# Side-chain swaps in a minibinder against a stress responsive barrel protein

The starting design was a 68-residue minibinder that laid two helices against a stress responsive alpha-beta barrel domain-containing protein from Sphingomonadaceae.

Target sequence: MTTTPLQAAHTAVACWKLNEDNTEAHAAELSGAIEAQIDIPGVVAVEHGPRIAAVDWEGPDKDFDYAMIVRFADLQSVRAYPSHPLHQQLIGTIFYVGDGEVRWYWLDC

Starting binder: NNYKGLSRVELERVIAREAIREIMSESLDELAEALQADDPQEAYFKAAKKIGKPIREKVAERMKEALQ

The predicted pose of the binder on its target:
């Protein structure tokens, strides 16, 4: 029996704010653009969702509305990611539905 | 034409996706030049930030035309 290696080489976490007047179509287009990241070579997992409003106590950062997590198989995939057309489409979509102030965090995991 | 049979949500999604692709494509030279800067990620981000308003304006215009 062989198992897929569990170690993801690298992870990107990104978060941004959403426009207050987004429609159902805006939300659906953002979700679709994020989910399409799985089709980029070397992307092995994609998760996303809104900030949990119930986390309202002092401490947690609340200065974002939405986030995604993208996991990569290797560093070469990370390096190729910014220029991929599906990533470019996602960036444009984020500027369409939000303020474009994306905060990125890159992790060795 | 590409719009026949679409619900309003589906129509807006198609129009938005097309507008985003077009605006990003029109910005390719500026975005590529930004990647050559001393801080490429920051330069790219600033160049791309200018595109949000044009995208929203194009979508609004095309939605208005499509719904007439």
């Amino acid at each position: 029996m062989t198992t897929t290696p569990l170690q993801a080489a690298h992870t990107a976490v990104a978060c941004w704010k959403l426009n207050e007047d987004n429609t159902e179509a805006h939300a659906a287009e953002l979700s679709g653009a994020i989910e399409a990241q799985i089709d980029i070579p070397g992307v092995v997992a994609v998760e996303h969702g809104p900030r949990i409003a119930a986390v309202d106590w002092e401490g947690p950062d609340k200065d974002f509305d939405y986030a995604m997590i993208v996991r990569f198989a290797d560093l070469q995939s990370v390096r190729a990611y910014p220029s991929h057309p599906l990533h470019q489409q996602l960036i444009g979509t984020i500027f369409y539905v939000g303020d474009g102030e994306v905060r990125w965090y890159w992790l060795d995991c | 034409n590409n719009y026949k049979g679409l619900s309003r949500v589906e129509l807006e999604r198609v129009i938005a996706r097309e507008a985003i692709r077009e605006i990003m494509s029109e910005s390719l030279d500026e975005l590529a030049e930004a990647l050559q800067a001393d801080d490429p990620q920051e330069a790219y981000f600033k160049a791309a930030k200018k595109i949000g308003k044009p995208i929203r304006e194009k979508v609004a215009e095309r939605m208005k035309e499509a719904l007439q």

Every structure and binding outcome described here was computed, not measured.

Binder helix 1 ran across two helical stretches of the target, Glu24 to Glu29 and Gln89 to Tyr96. Helix 2 covered target Phe95 and Tyr96 and reached the loop beyond them. Each mutant was made from the running best, initially the starting design, and compared with it. Below, residues belong to the binder unless marked as the target's.

## 1. Met24Gln

Met24, in helix 1, rested against target Gly92. Glutamine was predicted to weaken binding greatly, and the mutant could not be placed reliably. Glycine leaves a shallow patch on a helix, which probably suited a greasy side chain better than an amide needing hydrogen-bond partners.

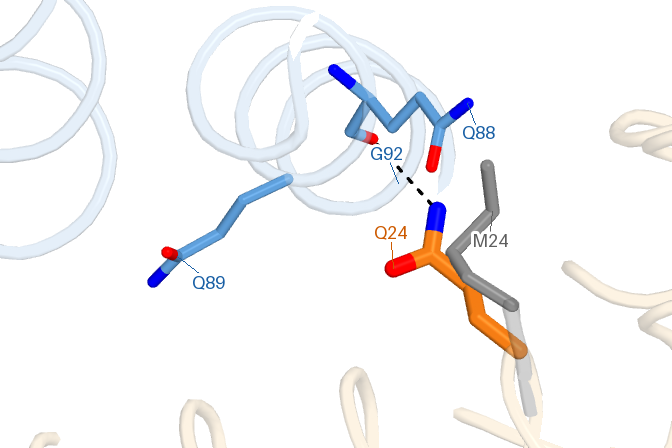
Met24Gln near target Gln88, Gln89 and Gly92, with the old side chain gray, the new one orange and target residues blue. Each close-up shows one of several predicted models, with close polar atoms joined by dashes; the text follows the consensus of the predictions, so the two can differ.

## 2. Arg13Gln

Arg13, in helix 1, lay along target Ala25, Ala28 and Glu29, hydrogen-bonding to the Ala28 backbone and forming a salt bridge with Glu29. The mutant ranked about level and was not kept. Glutamine still touched target Ala28 and Glu29, suggesting that the salt bridge was dispensable.

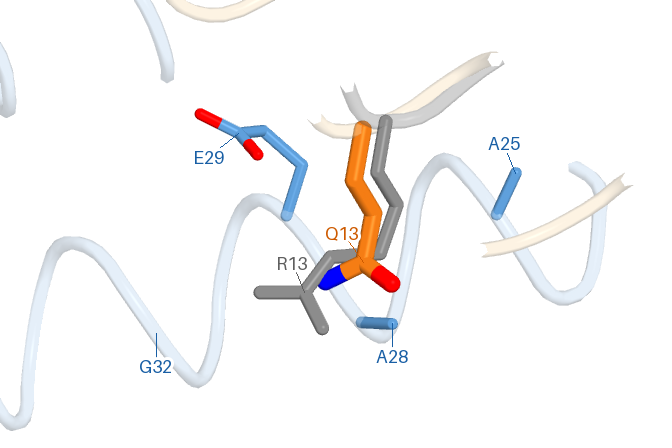
Arg13Gln beside target Ala25, Ala28 and Glu29.

## 3. Arg13Lys

Lysine replaced the same arginine, the partner of target Glu29. This mutant ranked lower, with no dependable binding arrangement. Since neutral glutamine had been tolerated, positive charge alone was apparently not what this position needed.

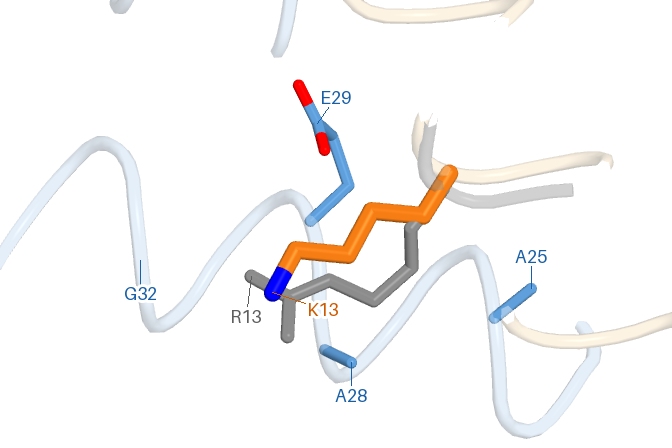
Arg13Lys beside target Ala25, Ala28 and Glu29.

## 4. Phe45His/Arg56Met

In helix 2, Phe45 touched target Gly100 and Glu101, while Arg56 lay against target Tyr96 and hydrogen-bonded to the target Phe95 backbone. By the model, the mutant was less likely to bind. Its placement was uncertain. Methionine's side chain cannot donate that hydrogen bond, but either swap could have been responsible.

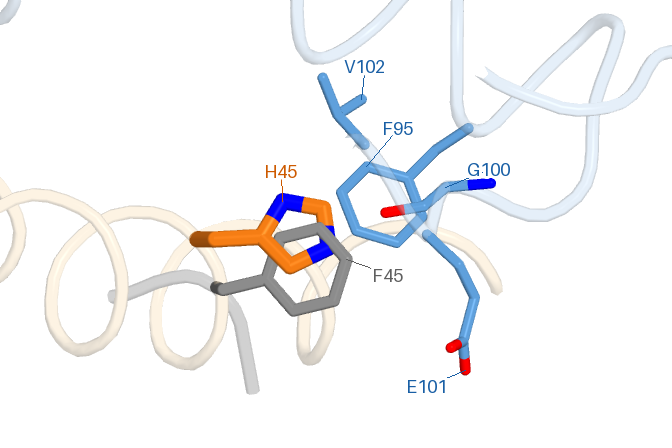
Phe45His near target Phe95, Gly100 and Glu101.

## 5. Glu12Gln

Glu12, in helix 1, touched target Ala25 and hydrogen-bonded to target His26. Glutamine was predicted to weaken binding. Yet it kept those contacts and added a hydrogen bond to target Tyr96, so the lost negative charge may have mattered more.

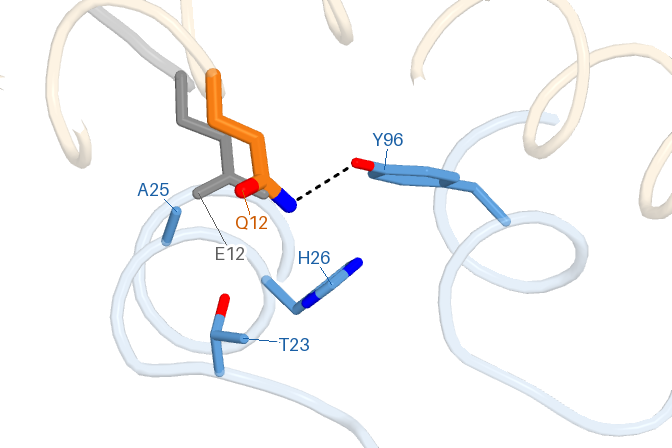
Glu12Gln among target Ala25, His26 and Tyr96.

## 6. Ile20Asn/Gly52Lys

Ile20, in helix 1, nestled among target Gln89, Gly92, Thr93 and Tyr96; Gly52, in helix 2, grazed target Phe95. The pair ranked far lower and gave no trustworthy complex. Burying a polar asparagine or crowding the interface with lysine could each explain this.

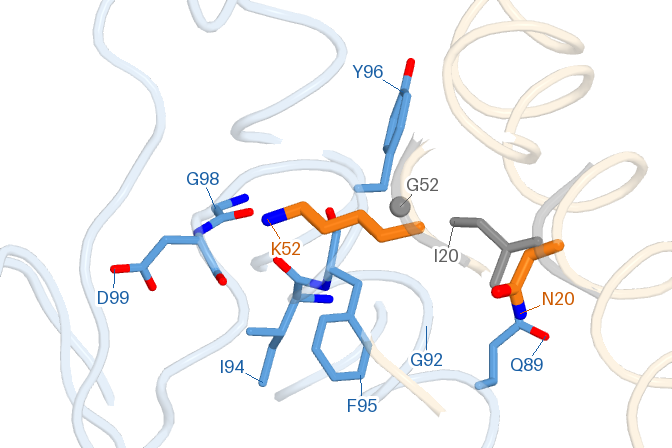
Ile20Asn/Gly52Lys laid onto the earlier design's pose, near target Gly92, Phe95 and Tyr96.

## 7. Glu12Phe/Tyr44Val

Glu12 hydrogen-bonded to target His26, and Tyr44, in helix 2, brushed target Ile91. Predicted binding weakened sharply, and no reliable placement emerged. Phenylalanine removed both charge and hydrogen bonding, though its effect could not be separated from the valine's.

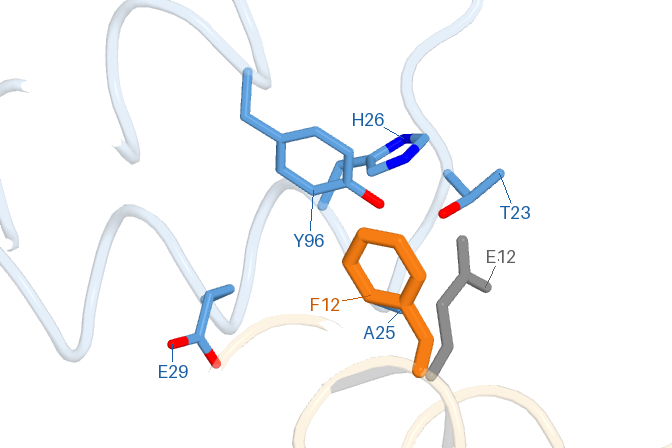
Glu12Phe laid onto the earlier design's pose, near target Ala25, His26 and Tyr96.

## 8. Gln41Leu

Gln41, in helix 2, made only glancing contact with target Trp104. With leucine, the design ranked lower. The new side chain found no lasting partner, and Phe45 lost contact with target Gly100 and Glu101, hinting that this end of the helix had shifted.

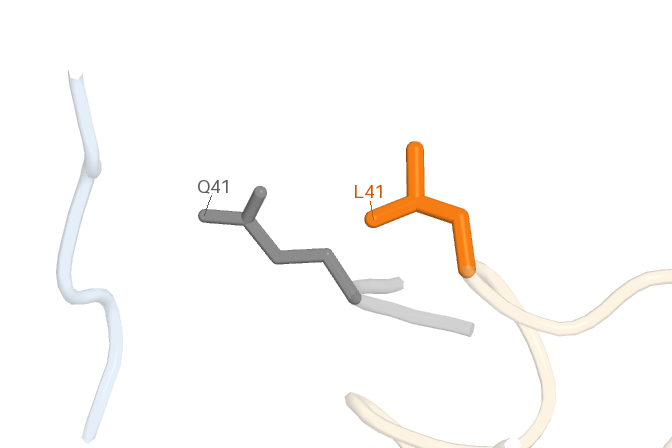
Gln41Leu, with the old binder laid onto the new pose and no target residue close enough to draw.

## 9. Ala37Ser/Ala48Gly

Ala37 sat in a loop without a steady target partner, and Ala48, in helix 2, leaned on target Phe95. The mutant ranked higher and became the running best. Ser37 stayed free of the target, while Gly48 only skimmed target Phe95 and Gly100. Removing a methyl group might have let the helix settle differently, but neither swap was tested alone.

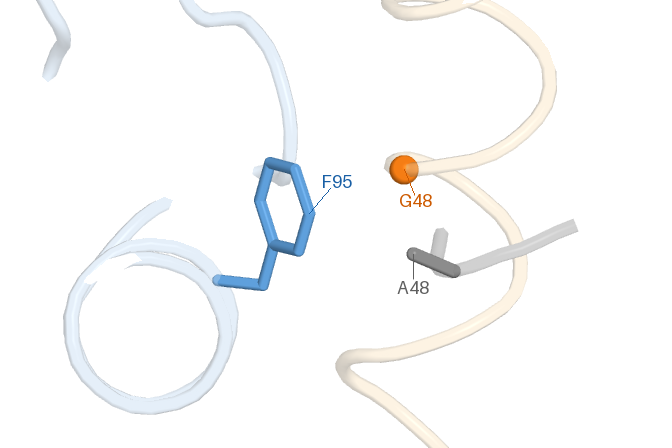
Ala48Gly beside target Phe95.

## 10. Glu12Ile

In the new running best, Glu12 still met target Ala25 and His26. Isoleucine made binding far less likely, by the model. It merely grazed target Tyr96, and Arg13 lost its hydrogen bond to the target Ala28 backbone. As with glutamine, removing the acid was a plausible cause.

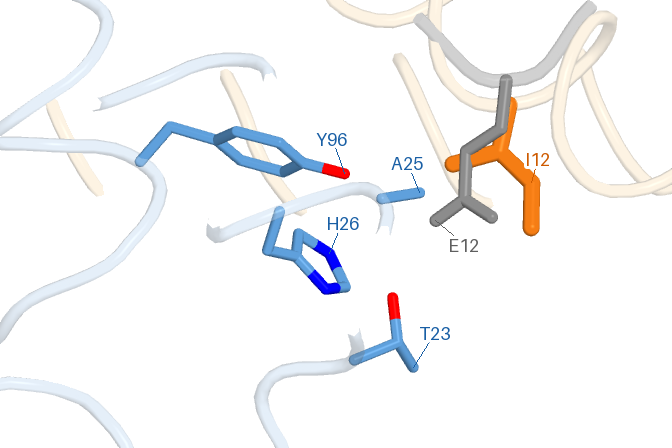
Glu12Ile among target Ala25, His26 and Tyr96.

## 11. Arg17Glu/Ile20Leu

Arg17, in helix 1, formed a salt bridge with target Glu29, and Ile20 filled the patch around target Gly92. The mutant ranked far lower and could not be positioned with confidence. Glutamate probably repelled target Glu29, although leucine's different branching may also have fitted poorly.

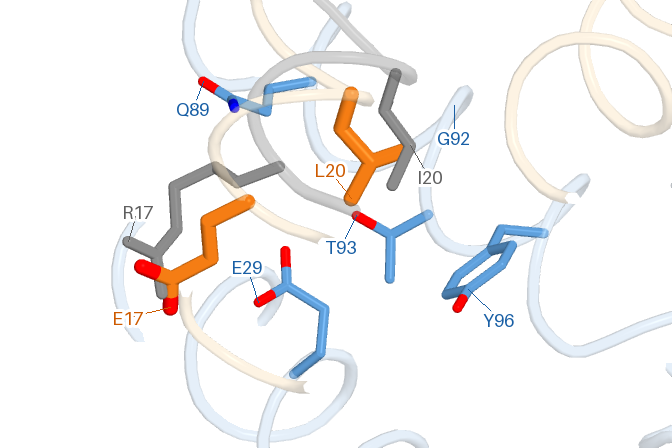
Arg17Glu/Ile20Leu near target Glu29, Gln89, Gly92 and Tyr96.

## 12. Phe45Val

Phe45 now rested on target Glu101 alone. Valine was predicted to strengthen binding and was carried forward. It kept that contact, while Tyr44 gained target Phe95, Val9 gained target Glu24, and Leu35 left target Pro82. The smaller side chain may have allowed the whole binder to reseat.

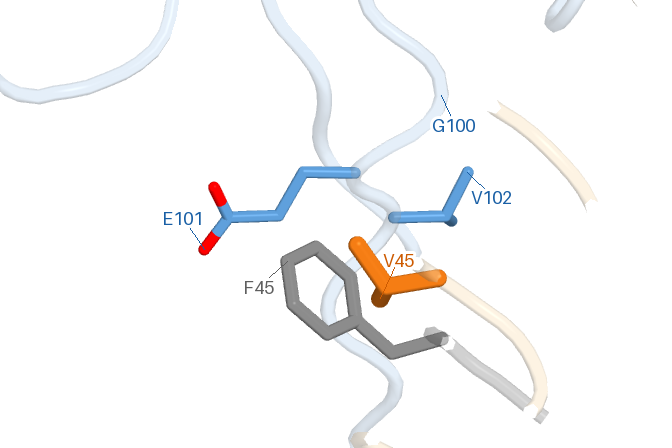
Phe45Val beside target Gly100, Glu101 and Val102.

## 13. Ile55Phe

Ile55, in helix 2, pressed against target Tyr96. Phenylalanine ranked far lower, leaving no convincing complex. Ala16, Ile20, Arg56 and Val59 also surrounded that tyrosine, so there was probably no room for another ring.

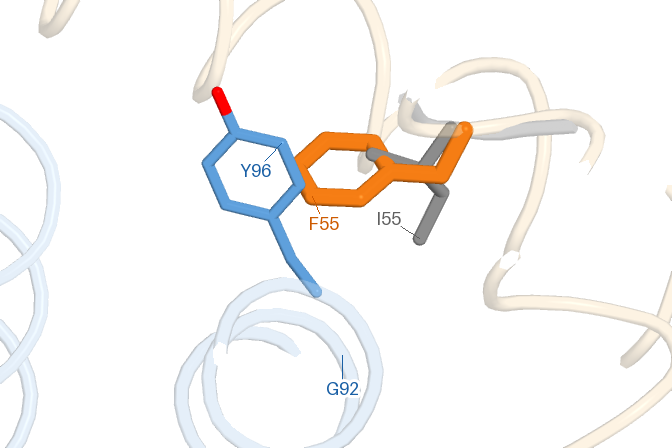
Ile55Phe laid onto the earlier design's pose, near target Gly92 and Tyr96.

## 14. Ile20Val

Ile20 contacted target Gln89, Gly92, Thr93 and Tyr96. Valine left predicted binding essentially unchanged and was not adopted. It reached the same residues, presumably because it shares isoleucine's nonpolar character and branching next to the backbone.

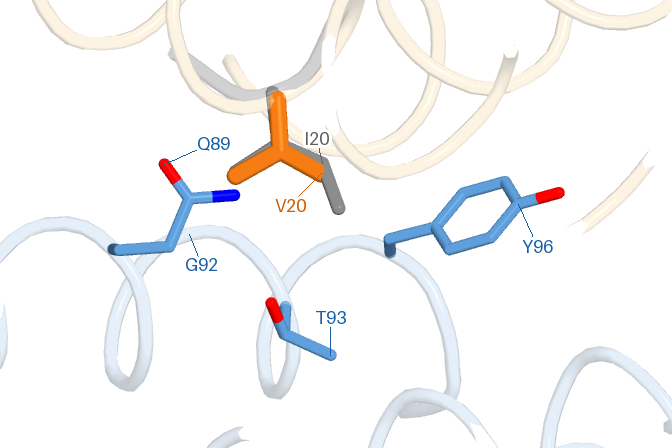
Ile20Val among target Gln89, Gly92, Thr93 and Tyr96.

## 15. Arg13Gln/Arg56Phe

Arg13 spanned target Ala25, Ala28 and Glu29, while Arg56 lay on target Tyr96 and now hydrogen-bonded to its backbone. The model rated this mutant far less likely to bind. Gln13 touched only target Ala28, Phe56 met the tyrosine without the hydrogen bond, and Met24 and Tyr44 lost target Phe95. Arg13Gln had been neutral in the starting design, which pointed tentatively to Arg56Phe or the combination.

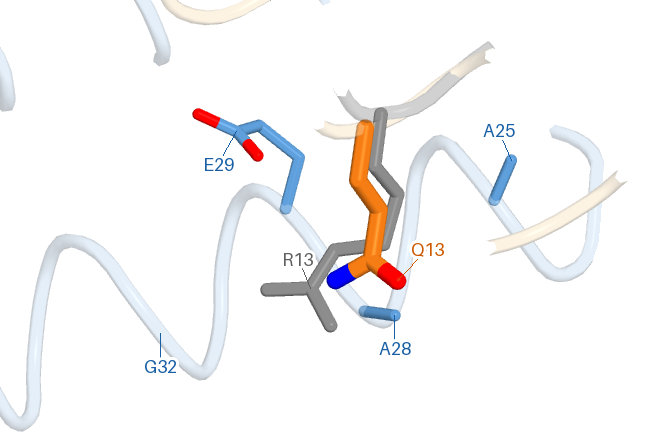
Arg13Gln near target Ala25, Ala28 and Glu29.

## 16. Val9His/Arg56Glu

Val9, in helix 1, touched target Glu24 and Ala25, and Arg56 held the target Tyr96 backbone. Together the swaps were predicted to weaken binding greatly. His9 kept only target Ala25, Glu56 touched the tyrosine without a hydrogen bond, and Met24 lost target Phe95. Glutamate cannot donate to a backbone carbonyl, a plausible cost, but histidine may have contributed.

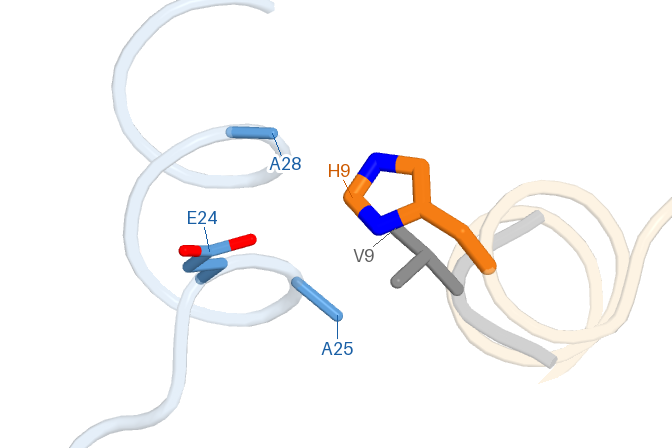
Val9His beside target Glu24, Ala25 and Ala28.

## 17. Pro54Ile

Pro54 lay within helix 2 and had no persistent target contact. Isoleucine ranked far higher and joined the running best. It had no steady partner either, so contacts did not explain the gain. Proline lacks the backbone hydrogen that a helix uses, and replacing it may have steadied the segment carrying Ile55, Arg56 and Val59.

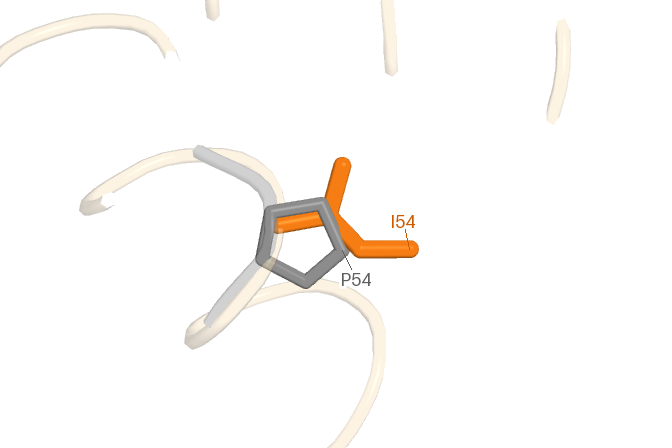
Pro54Ile, with no target residue close enough to draw.

## 18. Glu12Asp

By this point Glu12 touched target Ala25 without hydrogen-bonding to target His26. Aspartate ranked about the same, and the running best stood. The shorter acid kept that contact, consistent with charge mattering more than length.

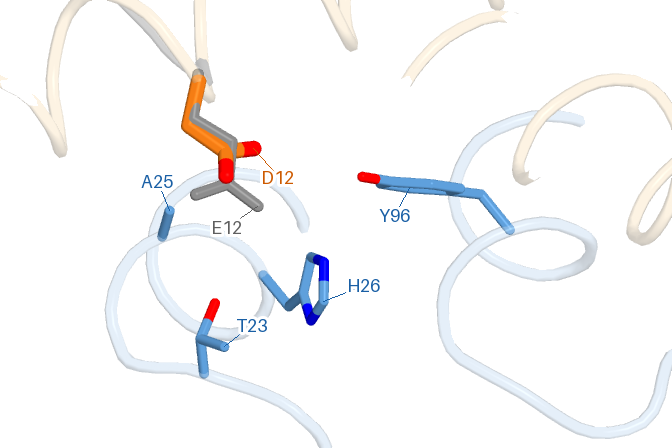
Glu12Asp among target Ala25, His26 and Tyr96.

## The final design and what the target wants

The overall best carried Ala37Ser/Phe45Val/Ala48Gly/Pro54Ile. It ranked far higher than the start, with a confidently predicted interface.

Final binder: NNYKGLSRVELERVIAREAIREIMSESLDELAEALQSDDPQEAYVKAGKKIGKIIREKVAERMKEALQ

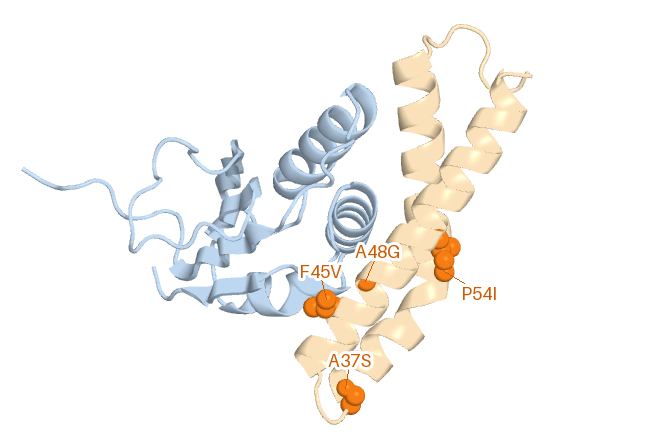
The final complex, with the target pale blue, the binder pale orange and side chains that differ from the start as orange spheres.

The predictions favor a close, largely nonpolar fit over target Gly92, Phe95 and Tyr96. That means methionine at binder position 24, isoleucine or valine at 20, and isoleucine at 55. Around this core they favor an acid at 12 and arginine or glutamine at 13. Paired swaps, which are weaker evidence, suggest keeping Arg17 opposite target Glu29 and Arg56 against the backbone of target Phe95 and Tyr96. In helix 2, the predictions also prefer valine to phenylalanine at 45 and isoleucine to proline at 54, and they support Gly48 together with Ser37 in the loop.

They argue against glutamine at 24, phenylalanine at 55, lysine at 13, leucine at 41 and an uncharged residue at 12. Overall, they favor preserving the central contacts and adjusting the helix that presents them.